# Minibinder design against a Sphingomonadales uracil-DNA glycosylase family protein

The target was a uracil-DNA glycosylase family protein from Sphingomonadales.

Target sequence: MNDRERVCADVIAQTHEFYRNHHLALKERGYQVMYGPPIYRPDFFFIGFQPGGDHSTDQHTSAAGLQRWPEFSYYATEAWHLAAAMQKMFDVETLRRSTGSNAIFFRAPSMQRYYDETPVDLMVEIDRFCRTNLLKIIDVLEPKVIVAIGFSALAQFGPSYSIVTSPKGRTLVQLGTIGDRRALATLHLSGARISDPDRAEIARYLMSTLDEVH

Starting binder sequence: MSEELYKEMKKKAKKEIKKLKGVDEDSKKEAEEQIDDSDVNFDDDVVDVFFTYFRGLLLELDLDEKIKIKQNKKINKGRKKYRKEFRKLLK

Backbone model:
Amino acid sequence: MNDRERVCADVIAQTHEFYRNHHLALKERGYQVMYGPPIYRPDFFFIGFQPGGDHSTDQHTSAAGLQRWPEFSYYATEAWHLAAAMQKMFDVETLRRSTGSNAIFFRAPSMQRYYDETPVDLMVEIDRFCRTNLLKIIDVLEPKVIVAIGFSALAQFGPSYSIVTSPKGRTLVQLGTIGDRRALATLHLSGARISDPDRAEIARYLMSTLDEVH
Amino acid sequence: MSEELYKEMKKKAKKEIKKLKGVDEDSKKEAEEQIDDSDVNFDDDVVDVFFTYFRGLLLELDLDEKIKIKQNKKINKGRKKYRKEFRKLLK
Repeated sequence: MNDRERVCADVIAQTHEFYRNHHLALKERGYQVMYGPPIYRPDFFFIGFQPGGDHSTDQHTSAAGLQRWPEFSYYATEAWHLAAAMQKMFDVETLRRSTGSNAIFFRAPSMQRYYDETPVDLMVEIDRFCRTNLLKIIDVLEPKVIVAIGFSALAQFGPSYSIVTSPKGRTLVQLGTIGDRRALATLHLSGARISDPDRAEIARYLMSTLDEVH
Repeated sequence: MSEELYKEMKKKAKKEIKKLKGVDEDSKKEAEEQIDDSDVNFDDDVVDVFFTYFRGLLLELDLDEKIKIKQNKKINKGRKKYRKEFRKLLK
């Protein structure tokens, strides 16, 4: 196992232990850290706010031990709403060279439910834990382009600025930083209503940004 | 438009920064400048984006544990208040 895999596996192991210590307060909903393999210099590193779903509909068991990553990026292979939206925007080879995670590793049905149901002292611990460990993953993988899915996923890491707008003035892409690295954010690609022209402009801008990186 | 609501949230966040105990004045000044420089208008979810940003900013200030908990309780109350106000503006 190379050093990148070791770092990512260690983050997953620590996340498992954190979850086991707090699973009742986290409503037994589970966690998800890696959405693809620990690719060095992935084309995109996607960051959502947190894994969606309910324990009864999306579970990760560790019967054989620690949860690991999928063999191929979920964004390239899966049919769930976000993956399907990305498959309309990017070719499959770009998605296969991409990976991702979330700002918060612990599953909740929505951001609103997470904020309403999670004890405040635990949220402070979660914020610190997830930020530290997400940065470890990003630092070891050295992504070409970091893309937050939904503006809230970028906002936790610092200020951001609108850099692409629709003709009607709607923000399509923001620029900010995550751990001293340049990061972009888009509207939530499956959760927000996005016209076909606006979706095409987001995809064009992201691909243009990728083409400018070594 | 929600610009007045966004400016009000910025003003209240800066007031909370000024009240913080155990934080040096240079760190407070930097945090307030970051809030002022955060000038992004997000029509659909500005409240959630702003309070997520503010939680992250507070995390960087190395606050005492009791102060962190107190500030996060205020954030939760503020988030609920401003979400209600924002929904009225969208009607």

All structures and effects on binding described here were computed, and none has been tested experimentally.

## Charged positions in the binder's loop and helices

The binder with D45A was predicted to bind less avidly than the starting sequence, which served as the first template (the best design so far). D45, in the binder's loop, had no consistent contact with the target, yet the alanine variant could not be placed reliably. The contacts did not explain this, though the aspartate may have helped shape the loop.

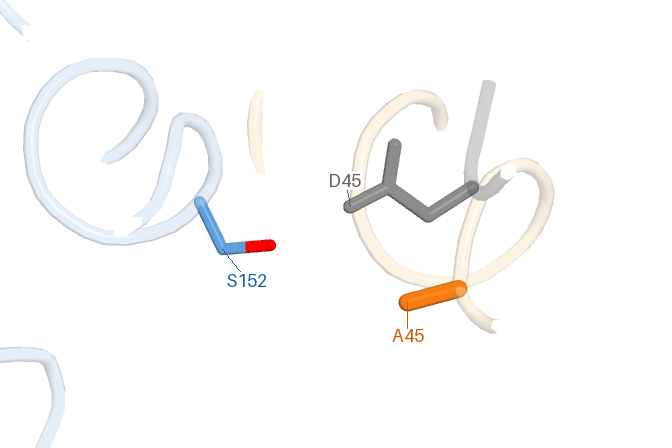
D45A near target S152, with the old side chain in gray, the new one in orange and target residues in blue. Only one of the repeated predictions is pictured each time, with dashes for its possible hydrogen bonds; the text follows the consensus of the predictions, so the two can differ.

For R79N, the computed call was worse. From binder helix 4, R79 had hydrogen-bonded to target Q112, rested against Y115 and formed a salt bridge with D116. The variant had no well-defined binding mode, plausibly because a short, neutral asparagine could supply neither the reach nor the charge.

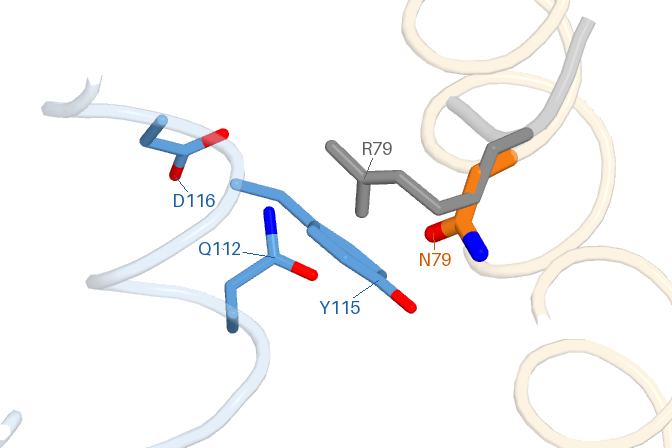
R79N with target Q112, Y115 and D116.

In the R55E variant, the modeled interaction was greatly weakened. R55, on binder helix 3, had lain against target Y115 and paired with D127. The variant's position on the target was uncertain, but reversing the charge would be expected to turn that attraction into repulsion.

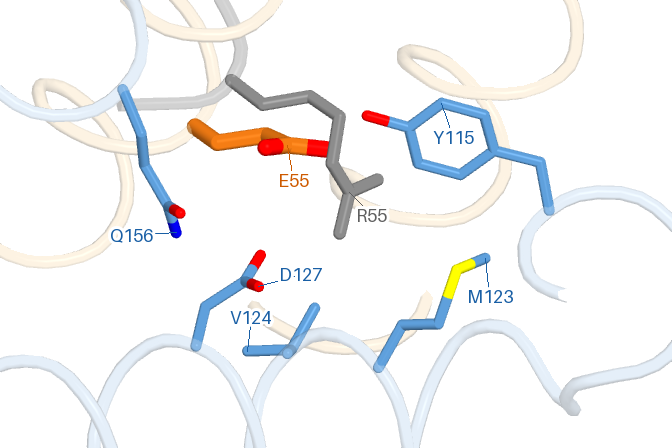
R55E laid onto the template's pose, with target Y115, M123, V124, D127 and Q156.

## The target's P159 and F151 patches

Y53M was a predicted affinity-enhancing change, and the design became the template. The helix 3 tyrosine had touched target A155, G158 and P159, and methionine kept A155 and G158 in this model. Binder Q34 now reached P159 and binder E65 paired with target R128, while the salt bridge from binder D44 to R170 and the hydrogen bond from binder R79 to Q112 were lost. A slim, flexible side chain may have let the binder settle better against this surface.

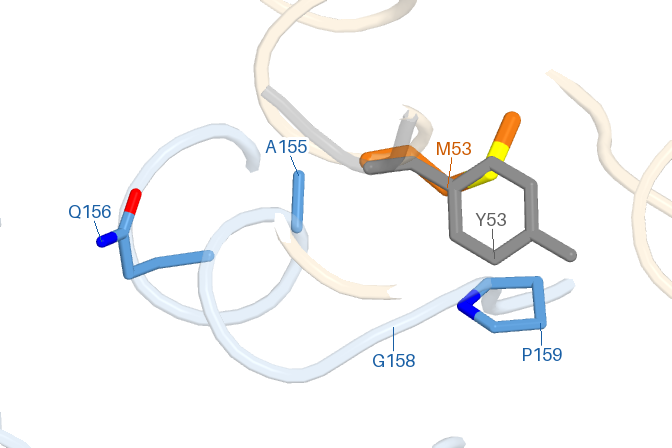
Y53M with target A155, Q156, G158 and P159.

Against this new template, the predicted binding of N41P was judged better, and it too was carried forward. The loop asparagine had hydrogen-bonded to the backbone and side chain of target T171. Proline gave up those bonds but nestled against F151, T171 and Q174, while binder S38 gained contact with P159 and binder R55 with Y115. The ring probably offered both a nonpolar surface and a stiffer loop.

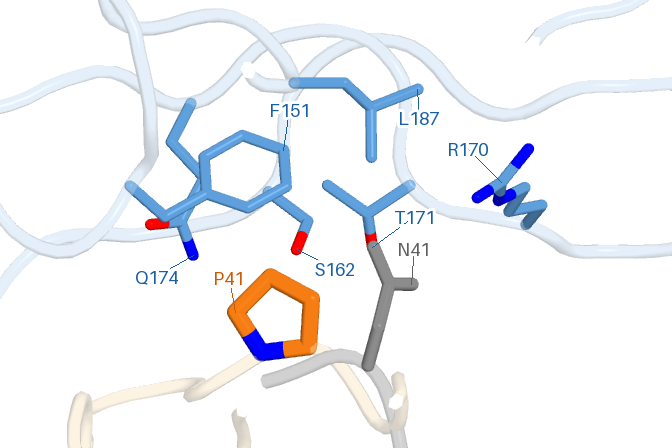
N41P with target F151, S162, R170, T171, Q174 and L187.

## Binder helix 4 and the loop

When E65V was introduced, predicted binding weakened sharply. Valine removed the helix 4 carboxylate that had paired with target R128, and no reliable complex emerged. This suggested that the salt bridge helped locate the helix.

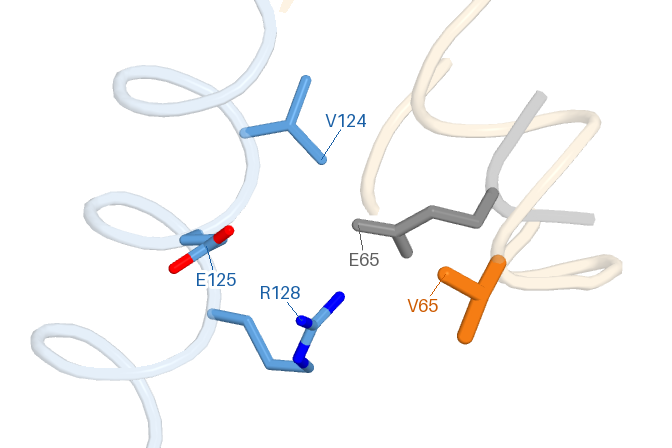
E65V laid onto the template's pose, with target V124, E125 and R128.

The binder with R83H was expected to bind about as avidly as the template, and the substitution was not kept. R83, farther along helix 4, had touched and hydrogen-bonded to target Q112, whereas histidine made no lasting contact. Binder L59 gained target R128, and binder M53 lost P159, which it had touched in the template. The bond to Q112 appeared dispensable.

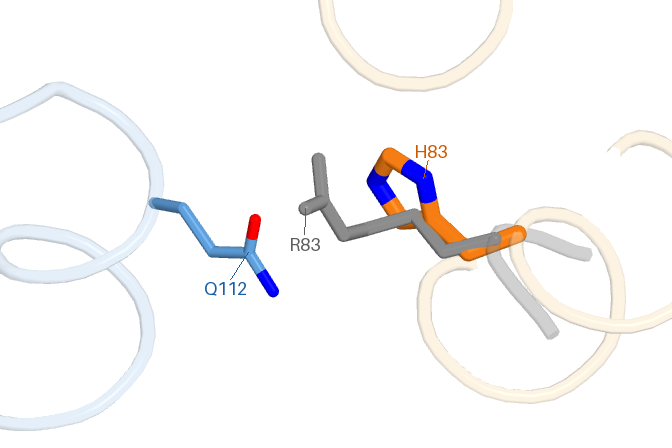
R83H with target Q112.

For S38L, the predicted call was worse. Both side chains met target P159 from the binder's loop. With leucine, however, binder Q34 lost P159, M53 lost G158, and D39 lost its backbone hydrogen bond with target S160. The added bulk may have pushed the loop away, and a new contact between binder N72 and target V120 did not compensate.

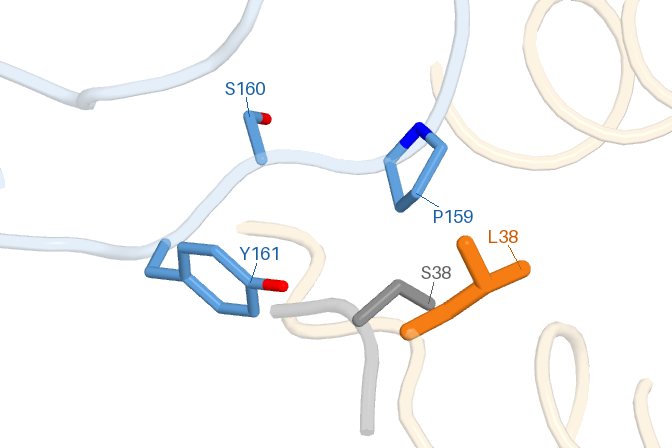
S38L with target P159, S160 and Y161.

In the P41S variant, the computed interaction was weakened. Of the proline's target partners, serine retained F151 but not T171 or Q174, and binder V49 also lost F151. A smaller, polar residue probably covered this patch less well and left the loop freer to move.

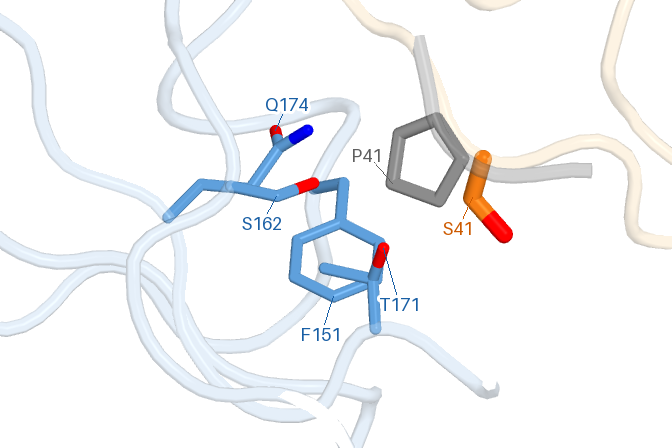
P41S with target F151, S162, T171 and Q174.

E65F was predicted to be a strongly affinity-reducing change. Like valine, phenylalanine could not form the salt bridge to target R128, and the binder's placement again became doubtful. With a small and a large hydrophobic residue faring alike, the missing charge was the likeliest cause.

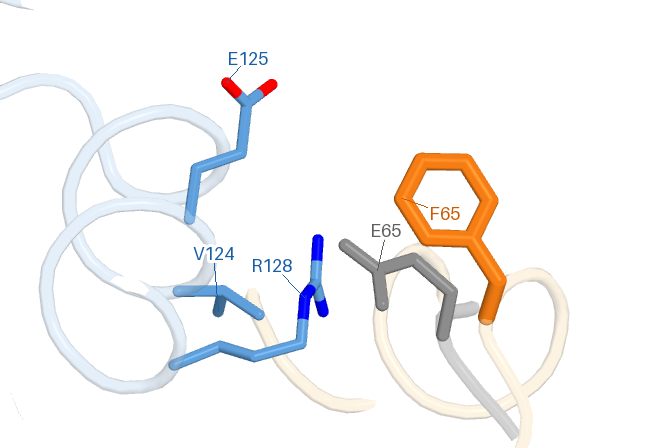
E65F laid onto the template's pose, with target V124, E125 and R128.

## Binder helix 3 and the target's R170 edge

The modeled binding of M53I was judged far worse than the template's. Methionine had spanned target A155, G158 and P159, but isoleucine reached only A155. Binder S38 lost P159, D39 lost its backbone bond to S160 and L59 lost D127, although N72 gained V120. Since tyrosine had also fallen short of methionine, the site seemed to favor a long, flexible, unbranched side chain over hydrophobicity alone.

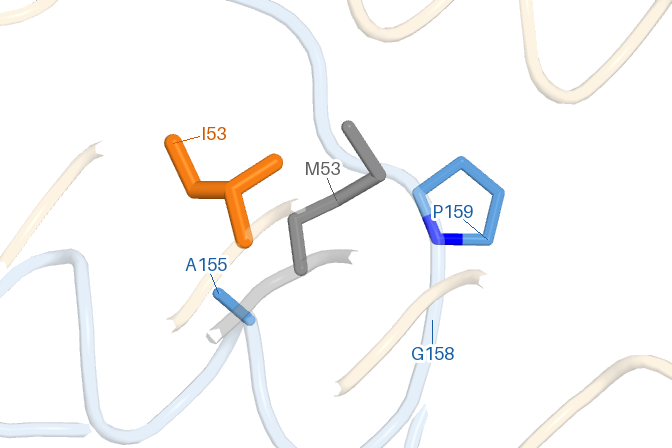
M53I with target A155, G158 and P159.

With L57F in the binder, predicted binding weakened. The helix 3 leucine had only grazed target G158, whereas phenylalanine lay against both G158 and P159. Binder M53 lost those same residues, and binder N72 lost target V124. The ring apparently took over surface that methionine had been using to better effect.

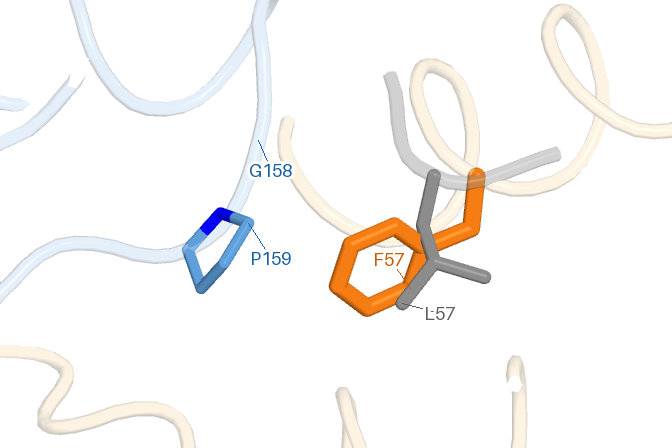
L57F with target G158 and P159.

The binder with D43E was expected to bind far more avidly and became the template. The loop aspartate had made only glancing contact with target F151 and L187. Glutamate formed a salt bridge with R170 and rested against L187. Its extra methylene probably brought the same charge within reach of the arginine while adding nonpolar contact.

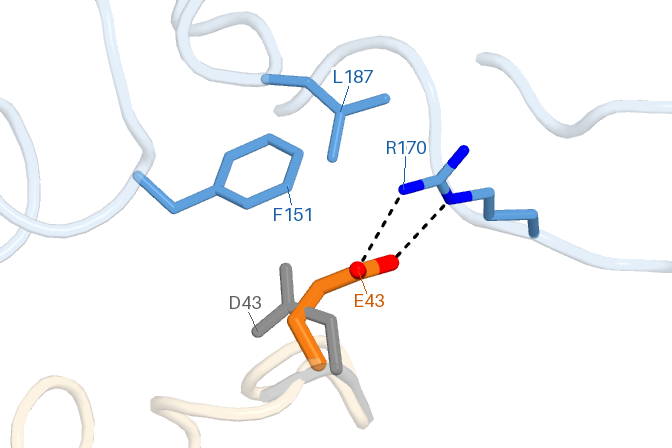
D43E with target F151, R170 and L187.

For T52N, the computed call was no difference, so threonine stayed. Both helix 3 residues hydrogen-bonded to target Y115 and touched A155, but asparagine traded contact with Q156 for a hydrogen bond to the S152 backbone. Binder M53 exchanged packing against A155 for a backbone bond to it, while binder G56 lost its backbone bond to R131 and L57 lost P159. Gains and losses seemed to cancel.

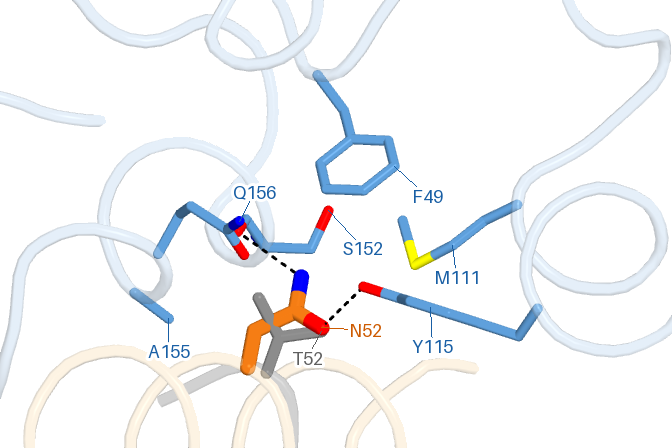
T52N with target F49, M111, Y115, S152, A155 and Q156.

In the L59N variant, the predicted interaction was strengthened, and this design became the template. The helix 3 leucine had sat against the charged target residues D127 and R131, whereas asparagine hydrogen-bonded to D127. Binder S38 gained target Y161, and binder G56 lost its backbone bond to R131. An amide likely suited this polar surface better than a hydrocarbon did.

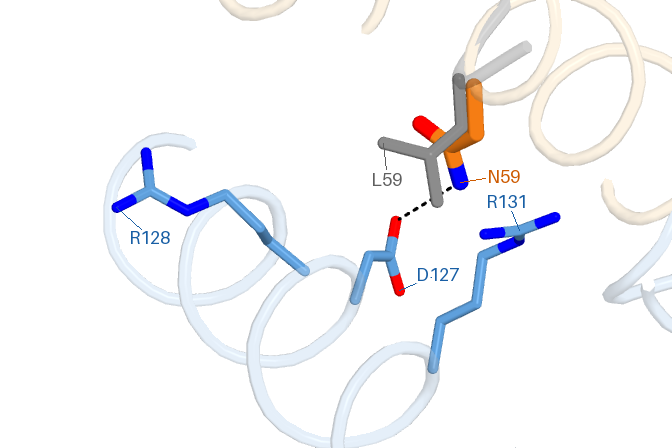
L59N with target D127, R128 and R131.

## The target's Y161 strand and V120 patch

P41V was a strongly affinity-reducing change in the models, although valine touched target F151, T171 and Q174 just as proline had. Binder V49 lost F151, as it had with serine. Contact with target Y161 passed from binder S38 to D39, and binder N72 gained V124. The direct contacts did not account for so large a drop, which suggested that proline's restraint of the backbone mattered.

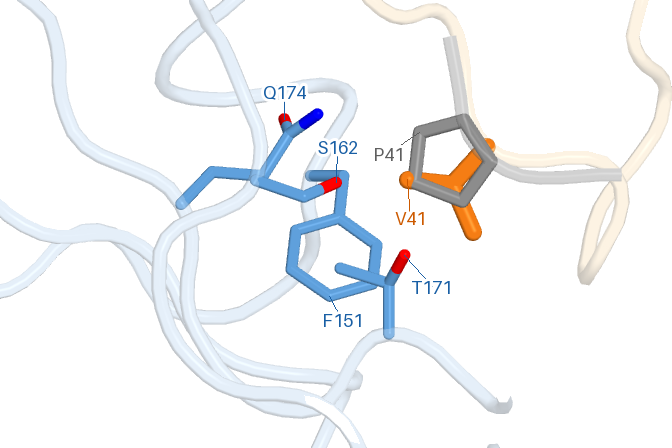
P41V with target F151, S162, T171 and Q174.

The predicted binding of D39E was judged equivalent to the template's, and it was not adopted. Either acidic loop residue made the backbone pairing with target S160, the hydrogen bonds to the backbone and side chain of S162, and a bond from its own backbone to Q174. Glutamate also touched Y161, but binder S38 lost that contact, so little seemed to be gained.

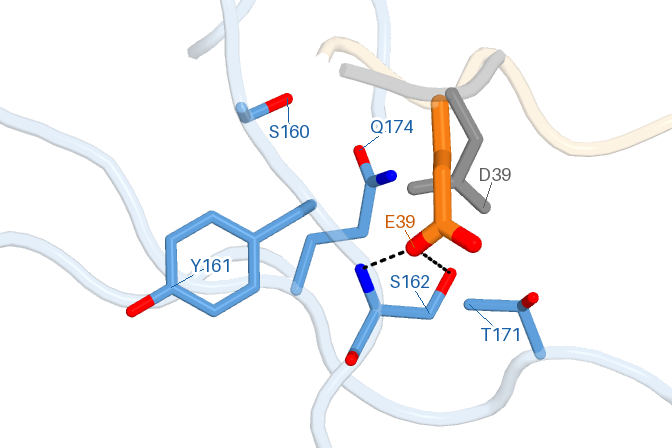
D39E with target S160, Y161, S162, T171 and Q174.

When N72V was introduced, expected binding stayed about the same, and the template was retained. The helix 4 asparagine had only skimmed target V120, M123 and V124. Valine made firmer contact with V120, but this small hydrophobic addition apparently contributed little.

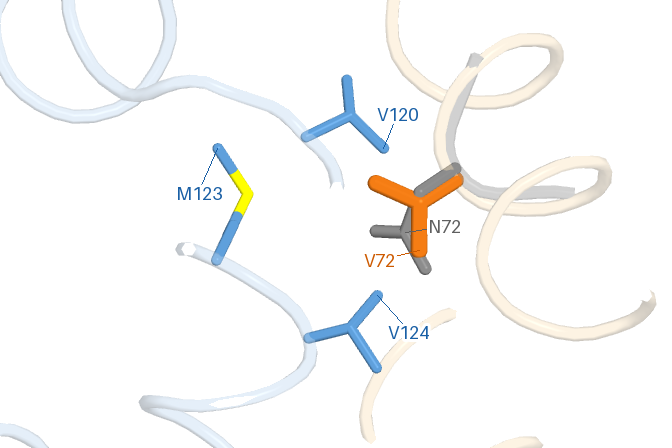
N72V with target V120, M123 and V124.

## The assembled interface

The best design carried N41P/D43E/Y53M/L59N. It was predicted to bind far better than the starting binder, with a confidently modeled interface.

Final binder sequence: MSEELYKEMKKKAKKEIKKLKGVDEDSKKEAEEQIDDSDVPFEDDVVDVFFTMFRGLLNELDLDEKIKIKQNKKINKGRKKYRKEFRKLLK

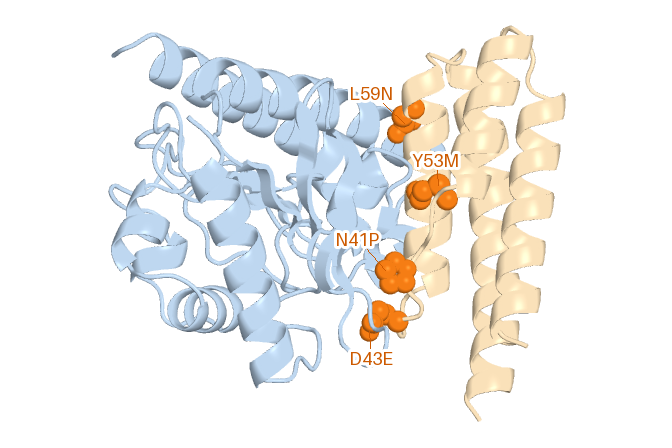
The final complex, with the target in pale blue, the binder in pale orange and side chains that differ from the start as orange spheres.

## What the target wants from a binder

Along the target's helical face, the predictions favored complementary charges: binder R55 opposite D127, R79 opposite D116 and E65 opposite R128. Reversing the charge at 55, or replacing it with the neutral residues tried at 65 and 79, reduced predicted binding. Binder position 59, also facing D127, favored a polar asparagine over leucine.

In the binder's loop, the models favored proline at 41 against target F151, T171 and Q174, and an acid at 43 long enough to reach R170. Serine suited position 38 better than leucine, probably by leaving room for residue 39 to pair with the target backbone. Aspartate was preferred to alanine at 45 despite making no steady contact.

At target G158 and P159, the predictions favored a flexible methionine at binder position 53, with leucine beside it at 57. They argued against a β-branched residue at 53 and against aromatic rings at either position. Binder positions 39, 52, 72 and 83 each tolerated the substitution tried, and the new contacts made at 39, 52 and 72 brought no predicted gain in binding.